Side-chain swaps in a nanobody directed at a DUF3850 protein

The site on this target, a DUF3850 domain-containing protein from Acetobacteraceae, posed a problem of mixed chemistry. A helix, a strand and neighbouring loops placed nonpolar side chains among polar groups, so a binder had to cover the former without stranding the latter away from water. All structures and outcomes described here were computed, not measured.

Target sequence: MRATHELKVSPVYYGSLVDRTKTAEVRLNDRCYQVGDICVLRPYNKSLGFLSEGIVREITHILYHQEFEGLAPNYVMLSFGAAP

Starting nanobody: QVQLQESGGGLVQAGGSLRLSCAASGSSFILGFMGWYRQAPGKEREFVAAIFGPSVGSYADSVKGRFTISRDNAKNTVYLQMNSLKPEDTAVYYCAVMTKRDIDKLYWGQGTQVTVSS

The two are predicted to dock like this:
């Protein structure tokens, strides 16, 4: 069974995630992300809270920090496609 | 620094329309989130509408179908078109923005009064 992750995203970038001009997120790998996992991306600000129920995406690729020096230790880049 | 100036408020009869504007000025910036909130006397500030990026809008249930949020990037201005106004829409309306330069910084305007009579 694929895992589901609820992820807080910046309201500044949320519109681009919705229209898919932004298709990736760089984050600390503080969860066991795997290709095929589902992410619910919700715009969040600490003063305003959650600003939407969000959008659903599937992780289609993960770039690990060991593969690319530009990522800080324990960071990943998650690439997203449409939810199944 | 971003400074926000709301305008377009006023007194209107129920069923009428108003268009609020929020013009952003200051240092060079890219607006990414823009929203409208309102506060009636004795009540907490509540969400009205937001626009994320160029066209992704969100609305409170109480205003859906009556209010439309839009933006003009050339003027760094967000608009709230308010139609079919009701007395319960009476409040001070505040715009809020976040920019790509500082994604944690929330900027608020000073507010504009909207009063819907009868």

Numbering ran sequentially along each chain, not by an antibody scheme. Each trial made swaps in the baseline, the best binder so far.

Trial 1 put threonine in place of Val56, which touched target Gly15 and Val18, and glutamate in place of Lys100, which touched target Val12 and Tyr13. With these swaps, predicted affinity stayed about where it was. The new residues kept only target Val18 and Val12, respectively, suggesting that the lost contacts mattered little.

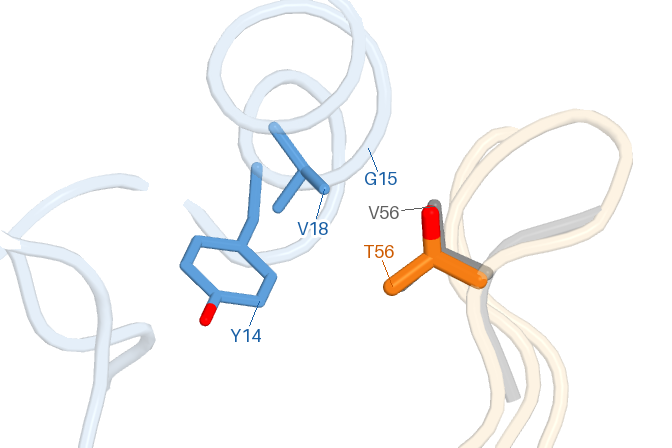
Threonine (orange) in place of binder Val56 (gray), with target Tyr14, Gly15 and Val18 (blue). Throughout, dashed lines are the polar contacts of just the one model drawn; the description keeps to bonds found in a majority of the models.

Trial 2 put alanine in place of Phe52, which lay against target Pro11, Tyr14, Pro43 and Leu51, and leucine in place of Val56, on the target helix. Computed binding fell far below the baseline. No reliable structure emerged, although removing the ring plausibly uncovered a broad nonpolar patch.

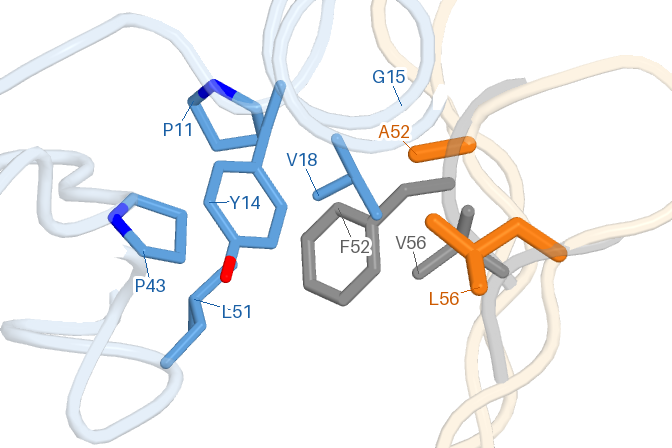
Alanine and leucine in place of binder Phe52 and Val56, with target Tyr14, Val18 and Leu51.

Trial 3 combined threonine in place of Val56, on the target helix, with leucine in place of Met98, which touched target Pro11, Val12 and Asn45. Per the model, binding scarcely moved. Thr56 again lost target Gly15, while Leu98 kept methionine's partners, as suited a similarly sized nonpolar group. Neither swap was retained.

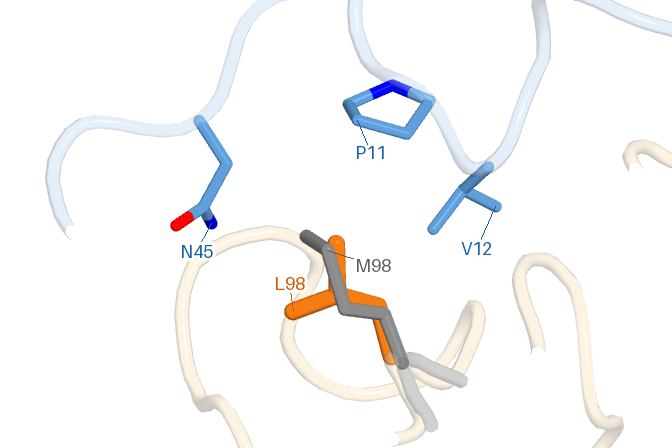
Leucine in place of binder Met98, with target Pro11, Val12 and Asn45.

Trial 4 put serine in place of Met98, beside target Pro11, Val12 and Asn45, and histidine in place of Leu106, which touched target Leu48. The variant was predicted to bind less tightly than the baseline. Its placement was uncertain, but both polar replacements probably covered nonpolar surface poorly.

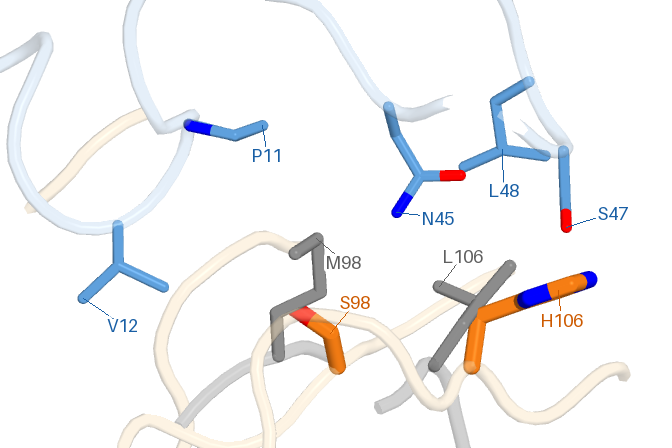
Serine and histidine in place of binder Met98 and Leu106, with target Pro11, Asn45 and Leu48.

Trial 5 put leucine in place of Met98 and proline in place of Leu106, at those same contacts. Once both were present, expected affinity was higher, and this design became the baseline. Leu98 added target Leu48, and Pro106 touched target Ser47 and Leu48. Binder Tyr37 and Ser58 gained hydrogen bonds to the target backbone at Leu48 and Leu51, respectively. Binder Phe47 reached target Leu51, while Val56 lost target Gly15. Since leucine had brought no gain in trial 3, proline may have helped by stiffening the CDR3 loop, alone or in concert with it.

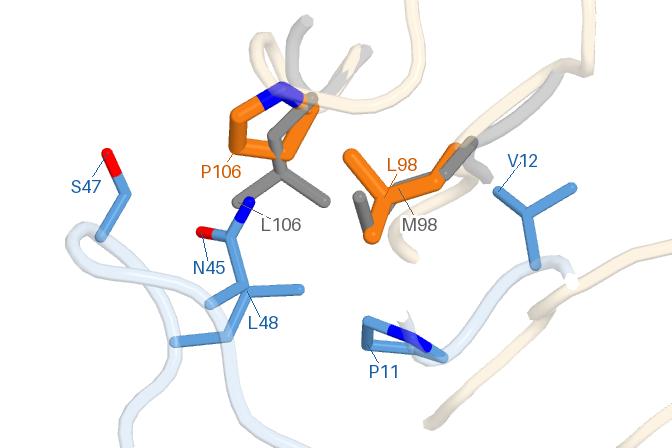
Leucine and proline in place of binder Met98 and Leu106, with target Asn45, Ser47 and Leu48.

Trial 6 put isoleucine in place of Gly32, which grazed target Pro11 and Val12, and valine in place of Phe52, on the nonpolar patch. With this pair, predicted affinity fell. Ile32 settled against target Pro11 and Val12, but binder Val52 and Phe33 lost that proline, and the recently gained Tyr37 and Phe47 interactions disappeared. A new salt bridge from binder Lys64 to target Glu53 apparently could not compensate, perhaps because binder Asp61 brought a like charge near that glutamate.

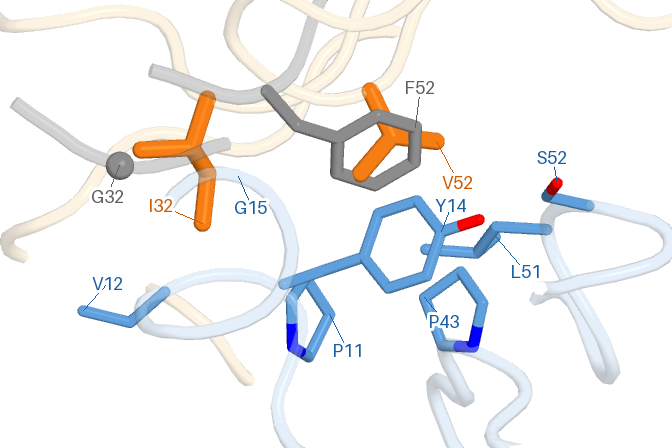
Isoleucine and valine in place of binder Gly32 and Phe52, with target Pro11, Val12 and Tyr14.

Trial 7 put isoleucine in place of Thr99, which grazed target Val12, and lysine in place of Pro106, against target Ser47 and Leu48. The prediction placed the variant far below the baseline. No dependable arrangement was found, though a flexible, charged lysine seemed a poor substitute for proline's compact ring.

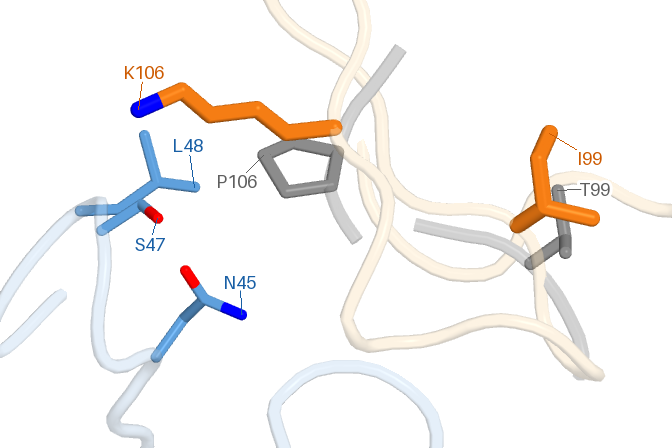
Isoleucine and lysine in place of binder Thr99 and Pro106, with target Asn45, Ser47 and Leu48.

Trial 8 put tyrosine in place of both Leu98, which touched target Pro11, Val12, Asn45 and Leu48, and Lys100, which touched target Val12. Modelled binding moved sharply downward. The complex could not be placed reliably, so crowding at binder position 98 remained a conjecture.

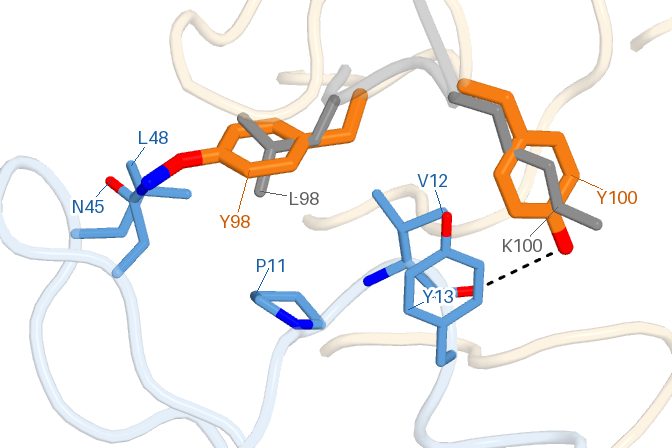
Tyrosines in place of binder Leu98 and Lys100, with target Pro11, Val12 and Leu48.

Trial 9 put serine in place of Phe33, which touched target Pro11, Leu48 and Leu51, and threonine in place of Gly57, which had no lasting contact. The variant was predicted to bind more tightly and became the baseline. Ser33 touched only target Pro11, and Thr57 found no steady partner. Binder Val56 regained target Gly15, while binder Tyr37 lost its hydrogen bond. These contacts did not explain the gain, and neither swap could be credited alone.

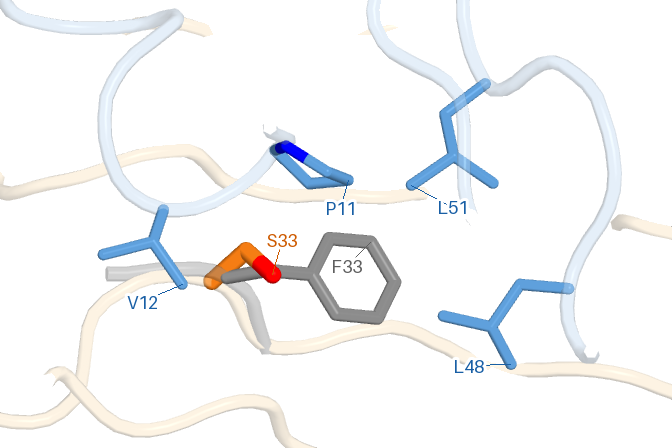
Serine in place of binder Phe33, with target Pro11, Leu48 and Leu51.

Trial 10 put tyrosine in place of Val56, against target Gly15 and Val18, and threonine in place of Ser58, which touched target Ser52 and hydrogen-bonded to the backbone of target Leu51. With both swaps, computed affinity dropped. Thr58 preserved serine's interactions, whereas Tyr56 traded target Gly15 for Tyr14, suggesting that the ring fitted the helix less well.

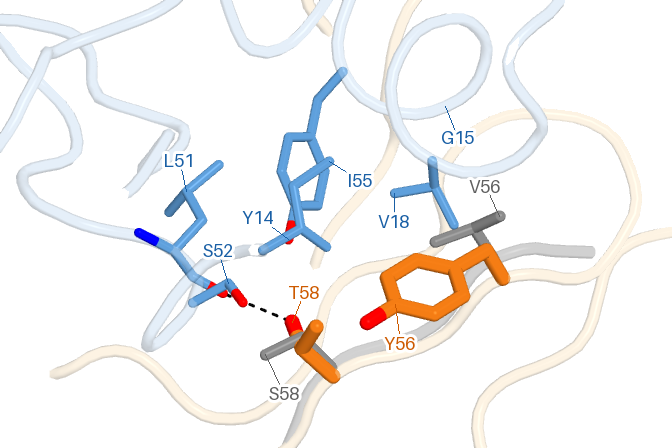
Tyrosine and threonine in place of binder Val56 and Ser58, with target Tyr14, Val18 and Leu51.

Trial 11 put glycine in place of Ser58, bonded to target Leu51, and isoleucine in place of Leu98, which touched target Pro11, Asn45 and Leu48. The model ranked this pair below the baseline. Gly58 merely brushed target Leu51, which binder Ala50 now touched, and Ile98 added target Val12. Losing the hydroxyl and its hydrogen bond may have outweighed the extra packing.

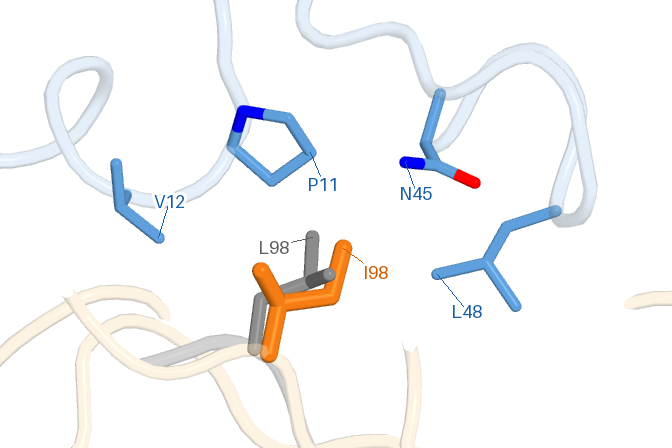
Isoleucine in place of binder Leu98, with target Pro11, Val12, Asn45 and Leu48.

Trial 12 put aspartate in place of Phe52, on the nonpolar patch, and asparagine in place of Asp104, whose backbone hydrogen-bonded to target Asn45. Per the model, binding moved downward. Asn104 kept that bond, but Asp52 lost target Pro43 and Leu51, and binder Ser58 lost its hydrogen bond. A short, charged group probably suited the patch poorly.

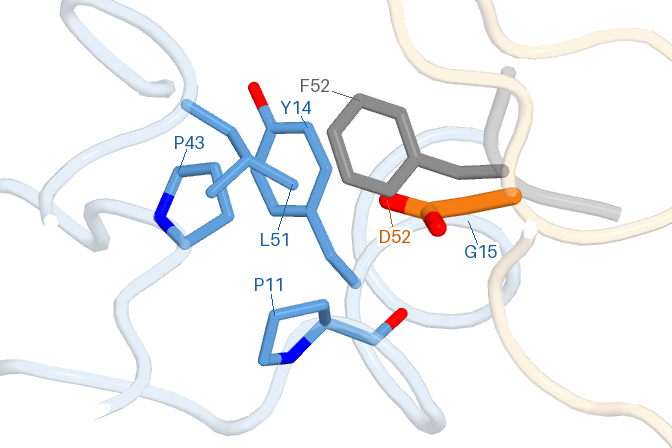
Aspartate in place of binder Phe52, with target Pro11, Tyr14, Pro43 and Leu51.

Trial 13 put isoleucine in place of Leu98 and leucine in place of Pro106, both of which touched target Leu48. The variant was expected to bind less tightly. Ile98 traded target Leu48 for Val12, Leu106 lost target Ser47, and binder Asp104 lost its backbone bond, consistent with proline having shaped the loop.

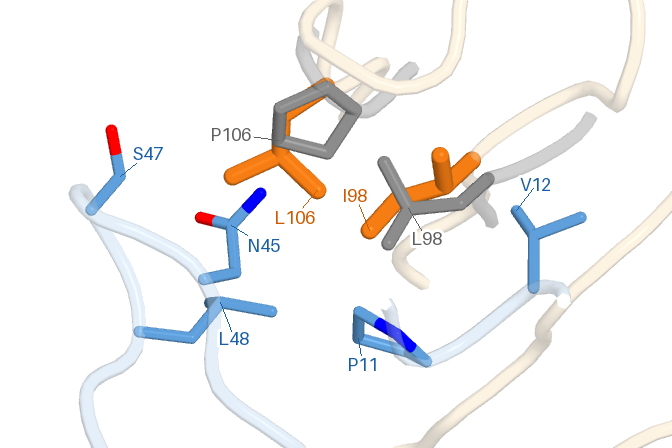
Isoleucine and leucine in place of binder Leu98 and Pro106, with target Asn45, Ser47 and Leu48.

Trial 14 put histidine in place of Thr99, which grazed target Val12, and threonine in place of Ile103, which covered target Val12 and Tyr13. Once these were in the sequence, predicted affinity was lower. His99 remained peripheral, while the smaller, more polar Thr103 lost target Tyr13, a plausible source of the decline.

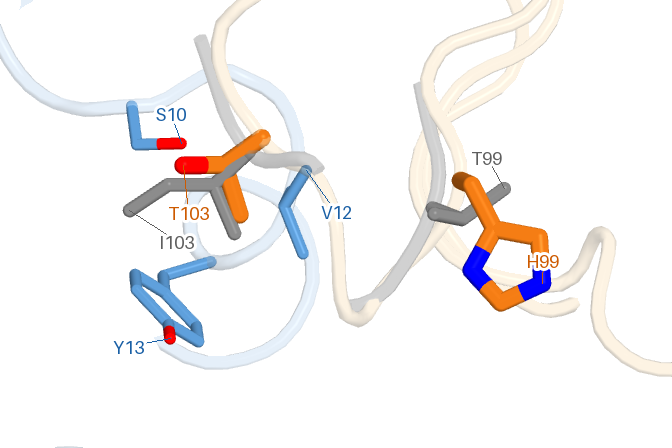
Histidine and threonine in place of binder Thr99 and Ile103, with target Val12 and Tyr13.

Trial 15 put methionine in place of Leu98, beside target Pro11, Asn45 and Leu48, and leucine in place of Asp102, which lacked a steady partner. With these swaps, modelled affinity fell steeply. Leu102 reached target Lys8, Val9 and Ser10 and formed a backbone hydrogen bond with target Lys46. Met98 traded target Asn45 for Leu51, and binder Ile103 lost target Val12. The new contacts perhaps drew CDR3 out of a better arrangement.

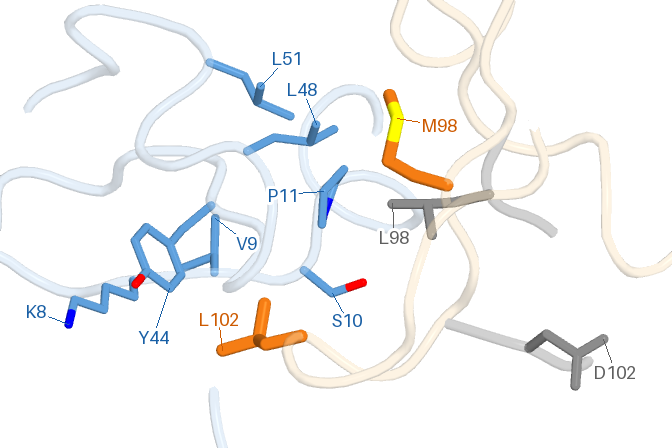
Methionine and leucine in place of binder Leu98 and Asp102, with target Lys8, Val9 and Leu48.

Trial 16 put tryptophan in place of Phe52, on the nonpolar patch, and arginine in place of Ser58, bonded to target Leu51. Predicted binding came out below the baseline. Trp52 lost target Pro11 and Pro43, Arg58 touched target Leu51 and Ser52 without the hydrogen bond, and binder Phe47 lost target Leu51. Either replacement may have been too bulky.

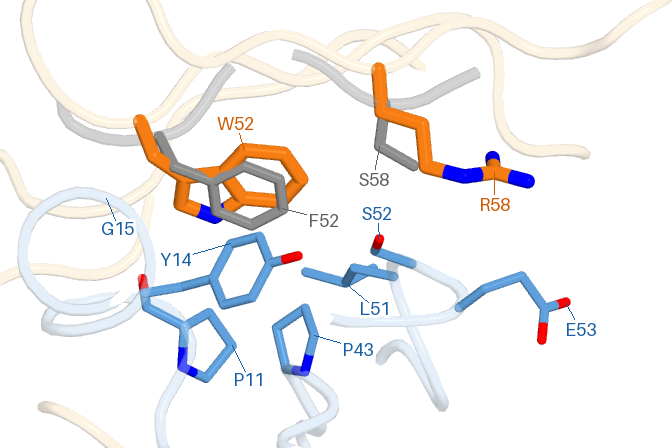
Tryptophan and arginine in place of binder Phe52 and Ser58, with target Tyr14, Leu51 and Ser52.

Trial 17 put isoleucine in place of Val56, against target Gly15 and Val18, and threonine in place of Asp104, bonded to target Asn45. Computed binding moved neither clearly up nor down, and the baseline stood. These contacts all persisted, presumably because isoleucine resembled valine and position 104 bonded through its backbone.

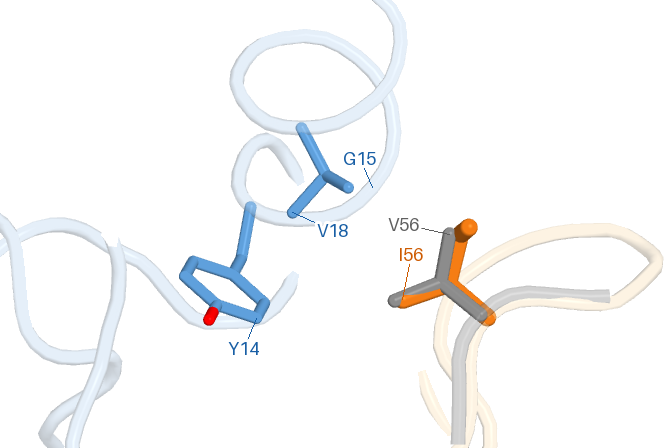
Isoleucine in place of binder Val56, with target Tyr14, Gly15 and Val18.

Trial 18 put serine in place of Val56, on the target helix, and phenylalanine in place of Leu98, beside target Pro11, Asn45 and Leu48. The variant was predicted to bind far less tightly. Ser56 lost target Gly15. Phe98 added target Val12 and binder Ile103 gained a backbone bond to target Ser10, but binder Pro106 lost target Ser47 and Leu48, suggesting that the ring displaced the loop.

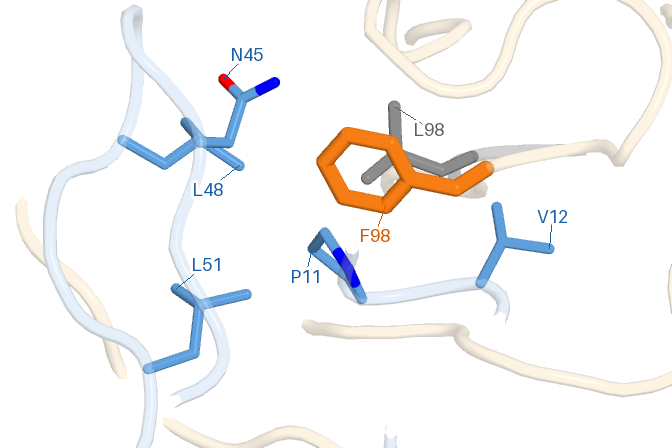
Phenylalanine in place of binder Leu98, with target Pro11, Val12, Asn45 and Leu48.

The best design was that of trial 9, carrying Ser33, Thr57, Leu98 and Pro106. Its interface was modelled with confidence, and its predicted binding far exceeded that of the starting nanobody.

Final sequence: QVQLQESGGGLVQAGGSLRLSCAASGSSFILGSMGWYRQAPGKEREFVAAIFGPSVTSYADSVKGRFTISRDNAKNTVYLQMNSLKPEDTAVYYCAVLTKRDIDKPYWGQGTQVTVSS

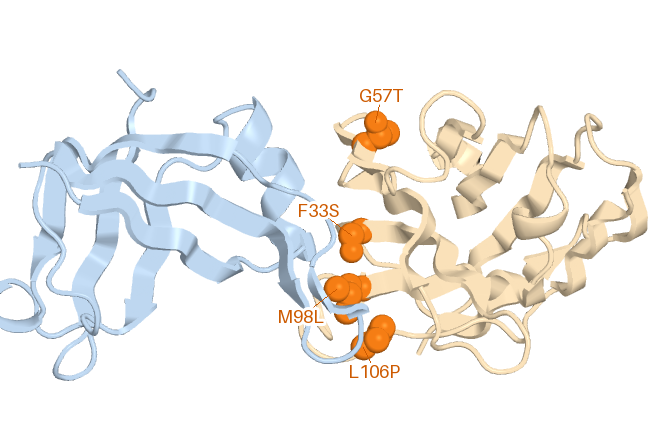
The final complex, with the target pale blue, the binder pale orange and side chains differing from the start as orange spheres.

Overall, the predictions favored closely sized nonpolar side chains supported by hydrogen bonds involving backbone groups. Binder Phe52 covered target Pro11, Tyr14, Pro43 and Leu51, and binder Ile103 covered target Val12 and Tyr13. Binder Leu98 and Pro106 joined framework Tyr37 and Trp108 around target Leu48. Binder position 56 accepted the beta-branched valine, isoleucine or threonine, position 58 appeared to need a small hydroxyl group, and Ser33 and Thr57 were favored as a pair. Because swaps came in twos, the choices to avoid in the binder were inferred: smaller, charged or bulkier groups at 52, aromatic rings at 98, polar groups at 98 or 103, loss of the hydroxyl at 58, and replacement of Pro106.